# Designing a minibinder against 4-hydroxybenzoyl-CoA thioesterase

A surface that mixes arginines with aromatic rings and prolines poses an awkward chemical problem. Covering nonpolar groups is favorable, but taking water away from the charges beside them is costly unless the binder supplies well-placed partners. The target here, 4-hydroxybenzoyl-CoA thioesterase from Micrococcales, presents such a surface across helices, strands and loops.

Target sequence: MRRFSRLAWLSTRAPKLPPLDIYDVCRSPRRVWIGDLDELRHMNNGAYLSNLDHARQELVVRTGLWRRMRDAGMYPVVGAQMIAYRRSLELGQRYVIESRFLGLDDRAAYLEQRFVVDGEVYARAYVQGRFLYDRGGTVPMDELARVSGMDPTTHPLPEWMHDWASRIRLPGTRTPAPSTWD

Starting minibinder, 74 residues: MEFEEMVAELLKLYFGKDKEEIKKNIEAFIDEAAEKLIKKFGMKSEEDYLFAFNFALQFAEFIEKVEEGKGLSF

Computed backbone of the complex, before any changes:
């Protein structure tokens, strides 16, 4: 079976929605499917991450960032993410994923995403997005700022996000990262 | 209630079509499914259109897993 590309579909065949500015909140309305559930009839943790990824694809398409990145030979990857759960989502429940860019550091762009039901937050995530060139190598922050239109002077990351990024950082792939438990 | 009605409409559409034709062009099936939901349930807002599209996508992904697995997974 031919593999479906959600980004290609969103960019070409999906109904056109009004564009968003880069810092706008993107709303992605959804409903909990049976395939999203664990044995306890709640959305399983993996499904939260998958639905967040789909919502990020909608964000980058509607902000025009996806087209600008592809024109510049760039693509995004997730470097890290964290999620906190407040209330479980259940089969058939209608919810919205709200997604927005928070800002940049020297290595990555950061997003906040929320699972929302009737205006109430059920879960919240933060995502560190790294950008790579098709030809190889990491996109530097000044180039990402130029392509995206993001501005660290008007939208600085909060100090706690800099701390989070520092604490979770893993060595680059050219440096050994042995698994030790000391 | 609405969830069950929407699923029933998409199942009706799916089983009313040649499955090999769906496999050859899954994107066309998703488009048709979303349009059927929009028309059947009188959806008019931009958010409702995106909702219908995402619902059709989720349905197609679910059907794809069922067809490939030929059974329940856990």
């Amino acid at each position: 079976m031919r593999r479906f590309s959600r980004l290609a579909w969103l960019s070409t065949r999906a109904p056109k929605l009004p564009p968003l500015d880069i810092y706008d909140v993107c709303r992605s309305p959804r409903r909990v499917w049976i395939g999203d559930l664990d044995e306890l009839r709640h959305m399983n943790n993996g499904a939260y991450l998958s639905n967040l990824d789909h919502a990020r694809q909608e964000l980058v398409v509607r902000t025009g960032l996806w087209r600008r990145m592809r024109d510049a030979g760039m693509y995004p990857v997730v470097g890290a993410q964290m999620i906190a759960y407040r209330r479980s989502l259940e089969l058939g429940q209608r919810y919205v994923i709200e997604s927005r860019f928070l800002g940049l550091d020297d290595r990555a762009a950061y997003l906040e995403q929320r699972f929302v039901v009737d205006g109430e937050v059920y879960a919240r995530a933060y995502v560190q997005g790294r950008f790579l060139y098709d030809r190889g190598g990491t996109v530097p922050m000044d180039e990402l700022a130029r392509v995206s239109g993001m501005d660290p002077t008007t939208h600085p990351l909060p100090e706690w996000m800099h701390d989070w990024a520092s604490r979770i950082r893993l060595p680059g792939t050219r440096t050994p990262a042995p698994s030790t438990w000391d | 209630m609405e969830f069950e009605e929407m699923v029933a409409e998409l199942l009706k559409l799916y089983f009313g079509k040649d499955k090999e034709e769906i496999k050859k062009n899954i994107e066309a099936f998703i488009d048709e499914a979303a349009e059927k939901l929009i028309k059947k349930f009188g959806m008019k807002s931009e958010e409702d259109y995106l909702f219908a599209f995402n619902f059709a996508l989720q349905f197609a992904e679910f059907i794809e897993k069922v067809e490939e697995g030929k059974g329940l997974s856990f």

All structures and binding outcomes here are computational estimates, and none has been measured. Each round makes replacements in the current lead and is judged against it.

## Round 1: Leu50Glu + Phe51Glu

With Leu50Glu + Phe51Glu, predicted binding is unchanged. Adjacent hydrophobic residues in binder helix 4 become acids, which might seem to suit an arginine-rich site. However, neither the starting design nor this variant can be placed reliably on the target, and the start remains the current lead.

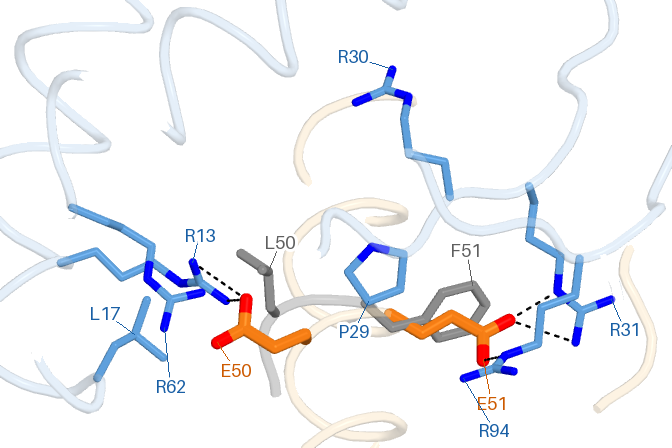
Leu50Glu + Phe51Glu, with old side chains in gray, new ones in orange and target residues, including Leu17, Pro29, Arg31 and Arg94, in blue. The close-ups each come from a single predicted structure, whose polar contacts are dashed; the text counts only contacts that most of the models share.

## Round 2: Glu46Trp + Gln58Tyr

Glu46Trp + Gln58Tyr performs about the same as the current lead in silico. Aromatic rings offer more surface to bury along binder helix 4, but no convincing binding mode emerges, and neither is kept.

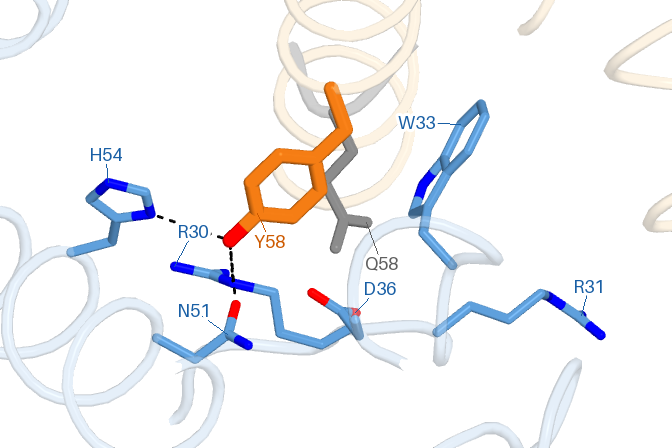
Gln58Tyr with target Arg30, Arg31 and Trp33.

## Round 3: Ala28Tyr + Glu64Pro

By the model, Ala28Tyr + Glu64Pro is about as likely to bind as the current lead. Binder helix 3 gains a ring, while helix 4 gains a proline, which generally disrupts helical hydrogen bonding. The placement stays uncertain and the pair is dropped.

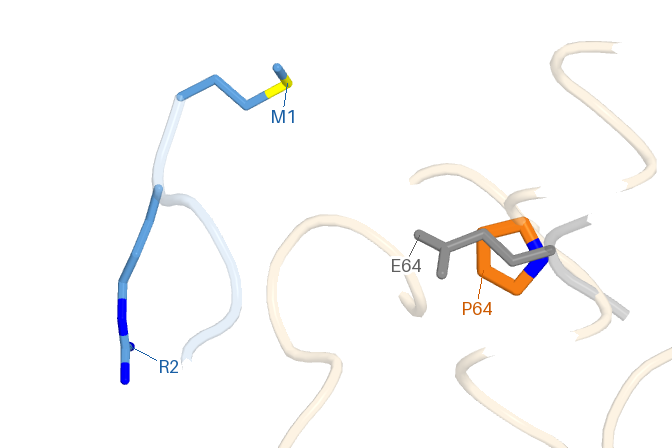
Glu64Pro with target Met1 and Arg2.

## Round 4: Phe3Thr + Phe55Tyr

Phe3Thr + Phe55Tyr leaves predicted binding unchanged. Binder helix 1 trades a ring for a small polar group, and a ring in helix 4 acquires a hydroxyl. There are no trustworthy contacts to compare, and the current lead stands.

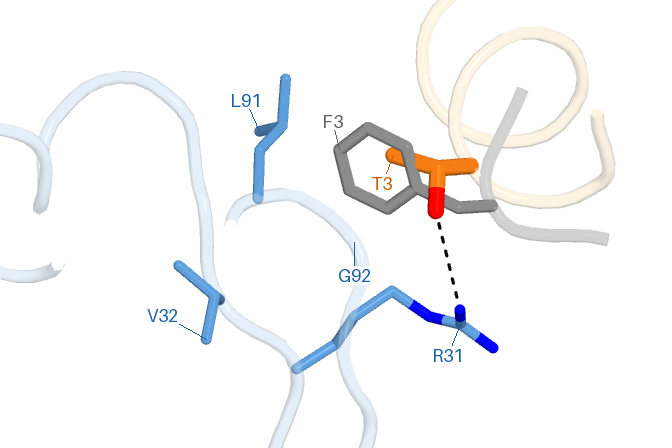
Phe3Thr with target Arg31, Val32, Leu91 and Gly92.

## Round 5: Leu50Ile + Asn54Asp

Leu50Ile + Asn54Asp makes no real difference in silico. Both helix 4 replacements preserve size, one moving a branch nearer the backbone and the other turning an amide into an acid. The binder still lacks a well-defined position, so neither is adopted.

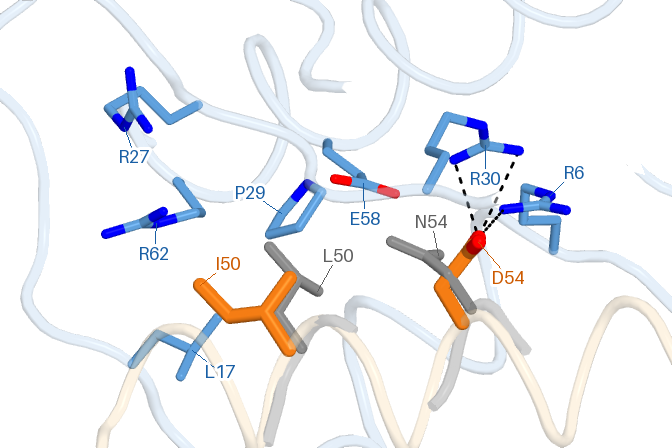
Leu50Ile + Asn54Asp with target Leu17, Pro29, Arg30 and Glu58.

## Round 6: Gln58Leu + Phe74Trp

Gln58Leu + Phe74Trp is predicted to impair binding. Binder helix 4 loses an amide, and the ring at the end of the terminal loop grows. Since neither design docks convincingly, contacts cannot explain the decline. The pair is discarded.

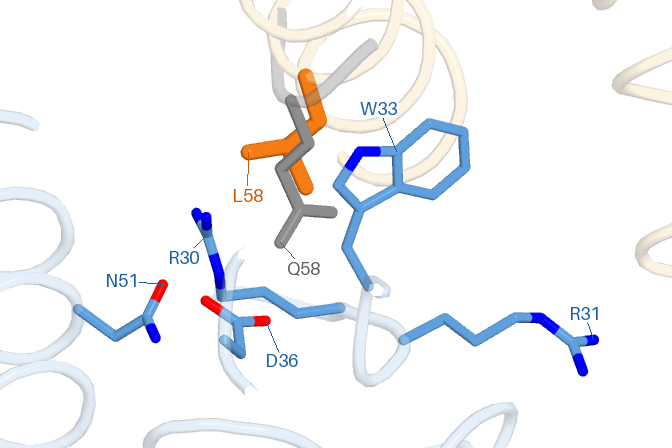
Gln58Leu with target Arg30, Arg31 and Trp33.

## Round 7: Glu46Asp + Phe59Leu

After Glu46Asp + Phe59Leu, predicted binding is essentially the same. A shorter acid and a smaller hydrophobic residue in helix 4 leave the binder's orientation unresolved. The starting design is still the current lead.

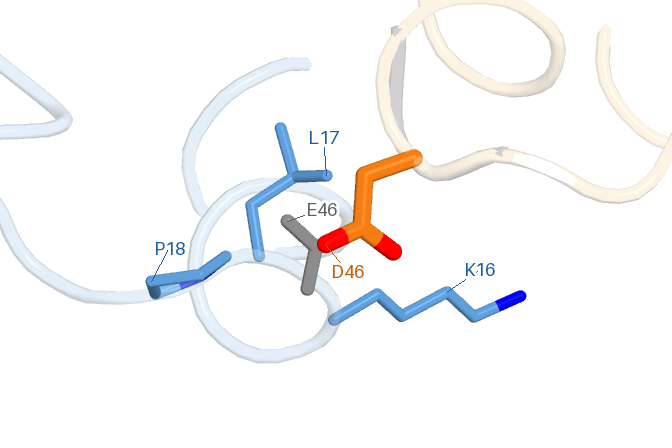
Glu46Asp with target Lys16, Leu17 and Pro18.

## Round 8: Leu50Ile + Phe53Met

Leu50Ile + Phe53Met outperforms the current lead in silico, and the binder now takes up a credible position. Its Ile50 rests against target Leu17 and Pro29, while its Met53 lies against target Trp9.

Helix 4 thus meets nonpolar parts of the site with nonpolar side chains, and flexible methionine may fit the indole more easily than phenylalanine does. Ile50 brings no gain alongside Asp54 in round 5, so Met53 may matter here, or Asp54 may mask a benefit there. Both replacements are carried forward.

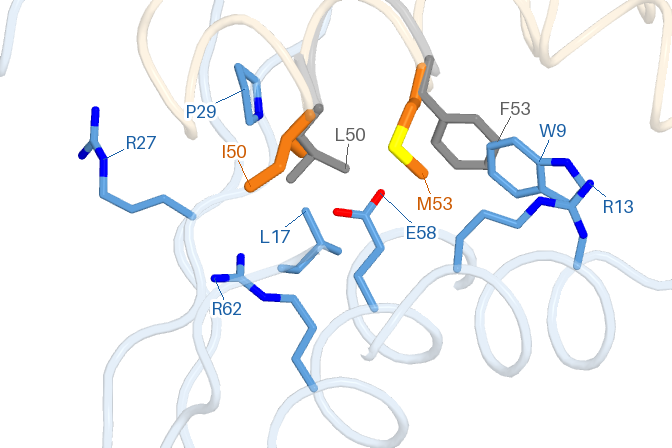
Leu50Ile + Phe53Met with target Trp9, Leu17 and Pro29.

## Round 9: Phe51Glu + Met53His

With Phe51Glu + Met53His, predicted binding is improved. Binder Phe51 lies against target Pro29, Arg30, Arg31 and Arg94. Glutamate in its place still touches Pro29 and Arg94, and forms salt bridges with Arg31 and Arg94. Binder His53 takes over methionine's contact with target Trp9. Elsewhere, binder Phe3 reaches target Leu91, and binder Glu47 exchanges contact with target Pro29 for a salt bridge to target Arg94.

An acid plausibly suits this basic patch better than a ring. Phe51Glu gives no gain in round 1, perhaps because it needs suitable neighbors at binder positions 50 and 53. Glu51 and His53 join the current lead.

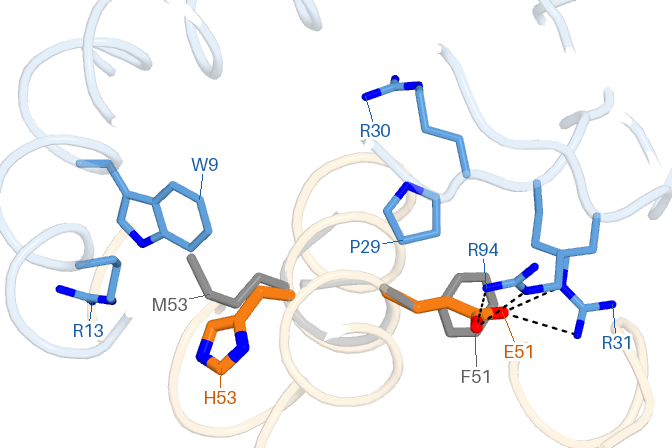
Phe51Glu + Met53His with target Trp9, Pro29, Arg31 and Arg94.

## Round 10: Phe15Leu + Glu51Phe

Phe15Leu + Glu51Phe is far less likely to bind, by the model. The restored ring again covers target Pro29, Arg30, Arg31 and Arg94, but cannot make glutamate's salt bridges. Binder Glu47 returns from target Arg94 to Pro29, and binder Leu57 loses target Trp9.

Position 15, in binder helix 1, makes no lasting target contact in either form. Lost charge pairing is therefore the likelier cause, although Leu15 could disturb the binder's own fold. Neither replacement is kept.

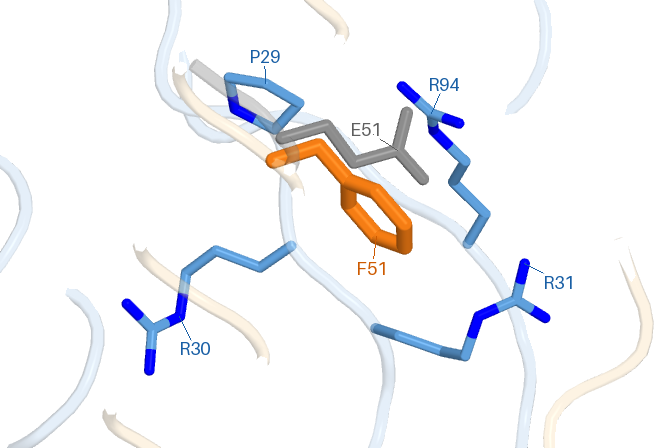
Glu51Phe with target Pro29, Arg30, Arg31 and Arg94.

## Round 11: Asp31Asn + Ala60Phe

Asp31Asn + Ala60Phe is predicted to improve binding greatly. In binder helix 3, Asn31 retains aspartate's hydrogen bond to target Trp9 but gives up its salt bridge to target Arg13. That arginine now touches binder Tyr49 and hydrogen bonds to binder Asn54, while binder Glu47 regains target Pro29. Position 60, in helix 4, has no persistent target contact before or after.

Removing the charge may free Arg13 to engage helix 4, or Phe60 may steady the binder internally. Their contributions cannot be separated, and both enter the current lead.

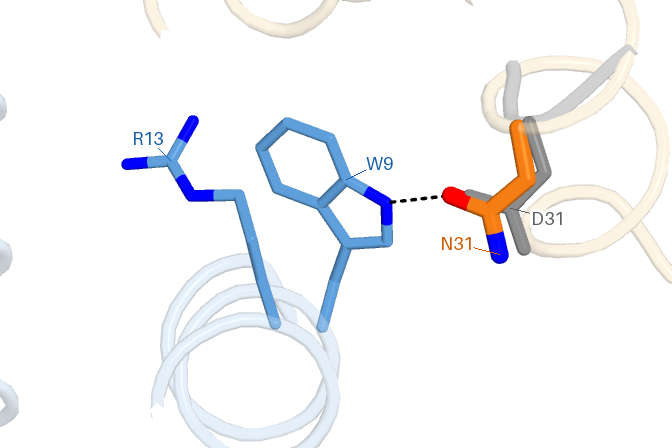
Asp31Asn with target Trp9 and Arg13.

## Round 12: Phe3Val + Tyr49Met

Phe3Val + Tyr49Met underperforms in silico. In binder helix 1, Val3 keeps the ring's contacts with target Arg31, Trp33 and Gly92 and adds Leu91. In helix 4, Tyr49 spans target Arg13, Lys16 and Leu17, whereas Met49 finds no regular partner. Binder Glu46 also loses its salt bridge to target Arg62.

A broad ring probably covers those long side chains better, and gains such as a hydrogen bond from binder His53 to target Arg13 apparently fail to compensate. The current lead is retained.

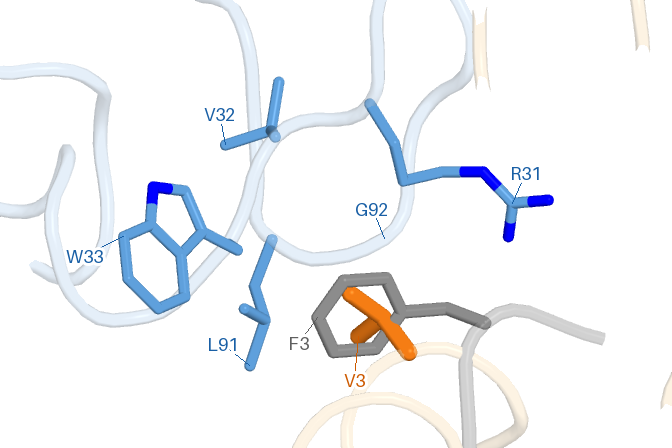
Phe3Val with target Arg31, Trp33, Leu91 and Gly92.

## Round 13: Ile26Trp + Glu47Met

With Ile26Trp + Glu47Met, predicted binding is reduced. In binder helix 3, Ile26 touches target Phe4, but tryptophan meets target Ser5 and Trp9 instead. Binder Ile30 and Leu57 lose Phe4 too, suggesting that the bulky indole disrupts a hydrophobic cluster.

In helix 4, Met47 lies against target Arg27, Pro29 and Val96 but lacks glutamate's salt bridges to target Arg27 and Arg94. Either loss could account for the result, and the pair is set aside.

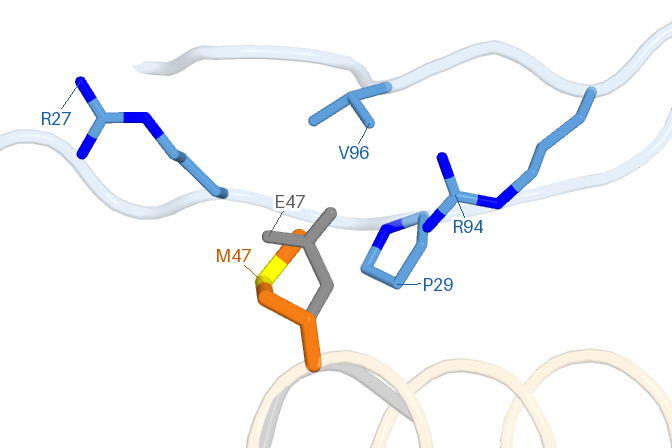
Glu47Met with target Arg27, Pro29, Arg94 and Val96.

## Round 14: Glu46Arg + Leu57Lys

Glu46Arg + Leu57Lys is predicted to impair binding severely, and the binder can no longer be positioned reliably. In helix 4 of the current lead, Glu46 touches target Pro18 and pairs with target Arg62, while Leu57 nestles among target Phe4, Arg6 and Trp9.

Both replacements put positive charge where target arginines would be close, so repulsion is a reasonable inference. Lysine would also be costly to bury between rings. Neither is carried forward.

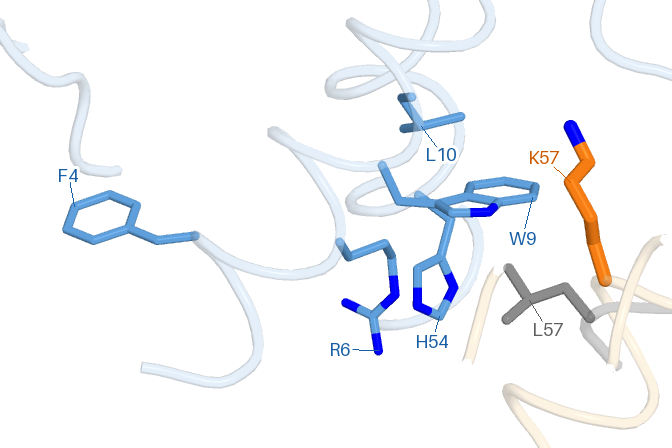
Leu57Lys with target Phe4, Arg6 and Trp9.

## Round 15: Glu51Gln + Gln58Glu

Glu51Gln + Gln58Glu underperforms by a wide margin in silico, despite preserving net charge. Binder Gln51 keeps only target Pro29, losing the salt bridges to target Arg31 and Arg94. Binder Glu58 still touches target Trp33 and now pairs with target Arg6 and Arg30, but glutamine's hydrogen bond to the target Arg31 backbone disappears.

The location of the acid along helix 4 seems to matter, and a carboxylate cannot donate hydrogen bonds as an amide does. The current lead stays.

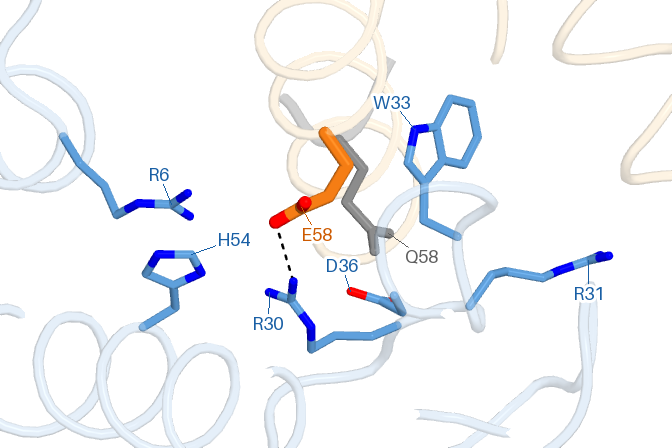
Gln58Glu with target Arg6, Arg30, Arg31 and Trp33.

## Round 16: Phe55Gly + Leu57Val

After Phe55Gly + Leu57Val, predicted binding is sharply reduced. Binder Phe55 covers target Arg31 and Trp33, whereas glycine only grazes Trp33. Binder Val57 retains target Phe4 and Trp9 but no longer reaches Arg6. Binder Met6 and Leu10 pick up contact with target Trp33, while binder Tyr49 and Asn54 lose target Arg13.

Reduced packing probably contributes. Glycine and valine are also poorer helix formers than the residues they replace, so helix 4 may be less stable. Both are dropped.

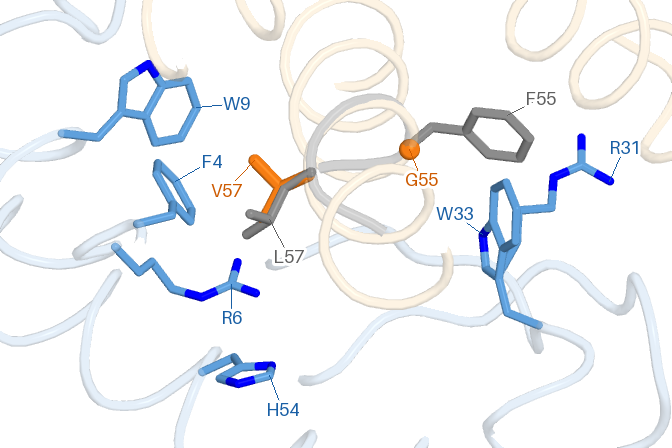
Phe55Gly + Leu57Val with target Phe4, Arg6, Trp9, Arg31 and Trp33.

## Round 17: Glu47His + Asn54Asp

By the model, Glu47His + Asn54Asp is much less likely to bind. Binder His47 keeps target Pro29 but forfeits the salt bridges to target Arg27 and Arg94, although binder Glu2 now pairs with Arg94.

Binder Asn54 hydrogen bonds to target Arg13, His54, Glu58 and the Pro29 backbone. Of these, aspartate keeps only His54, and it forms a salt bridge with target Arg30. Losing the amide donor and placing an acid near target Glu58 may undo this network, but the share due to each replacement is unknown. Neither is adopted.

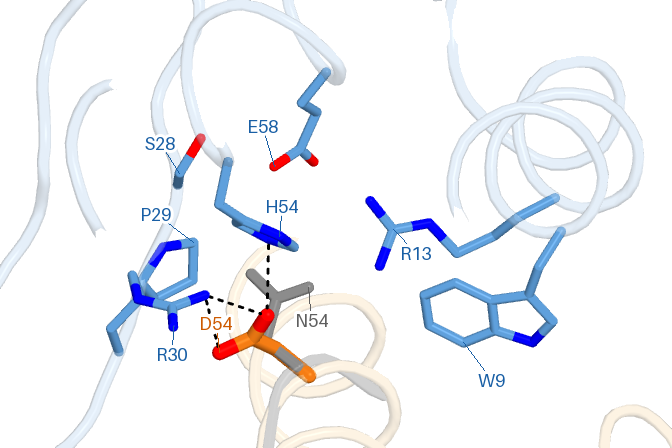
Asn54Asp with target Arg13, Pro29, Arg30, His54 and Glu58.

## The resulting design

The best design overall comes from round 11 and carries Asp31Asn + Leu50Ile + Phe51Glu + Phe53His + Ala60Phe relative to the start. It far outperforms the starting design in silico, and its interface is predicted with confidence.

Final sequence: MEFEEMVAELLKLYFGKDKEEIKKNIEAFINEAAEKLIKKFGMKSEEDYIEAHNFALQFFEFIEKVEEGKGLSF

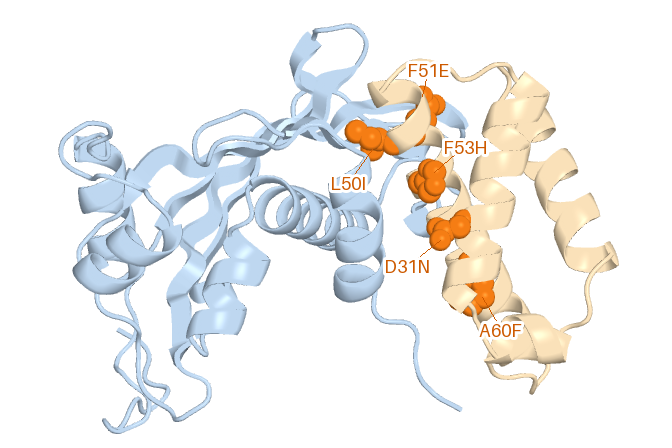
The final complex, with the target in pale blue, the binder in pale orange and side chains that differ from the start as orange spheres.

## What this target wants from a binder

The predictions favor an interface carried mainly by binder helix 4, with acids at particular positions. Glu46 pairs with target Arg62, Glu47 with target Arg27 and Arg94, and Glu51 with target Arg31 and Arg94. Neutral amides appear preferable at binder positions 31, 54 and 58, where they hydrogen bond to target side chains or backbone.

Around these polar contacts, the model favors closely fitting aliphatic and aromatic groups. Binder Ile26, Ile30 and Leu57 gather around target Phe4, and binder Ile50 meets target Leu17 and Pro29. Binder Tyr49 and His53 lie along the target stretch from Trp9 to Leu17, while binder Phe3, Val7, Phe55, Phe59 and Phe62 surround target Trp33. Binder Phe60 belongs to the favored design without a direct interface role.

Because replacements come in pairs, advice on single positions remains an inference. The predictions argue against positive charge at binder positions 46 and 57, removing the acids at 47 and 51, extra bulk at 26, and losing the rings at 49 and 55. They also discourage acids at 54 and 58, where new salt bridges come at the expense of existing hydrogen bonds.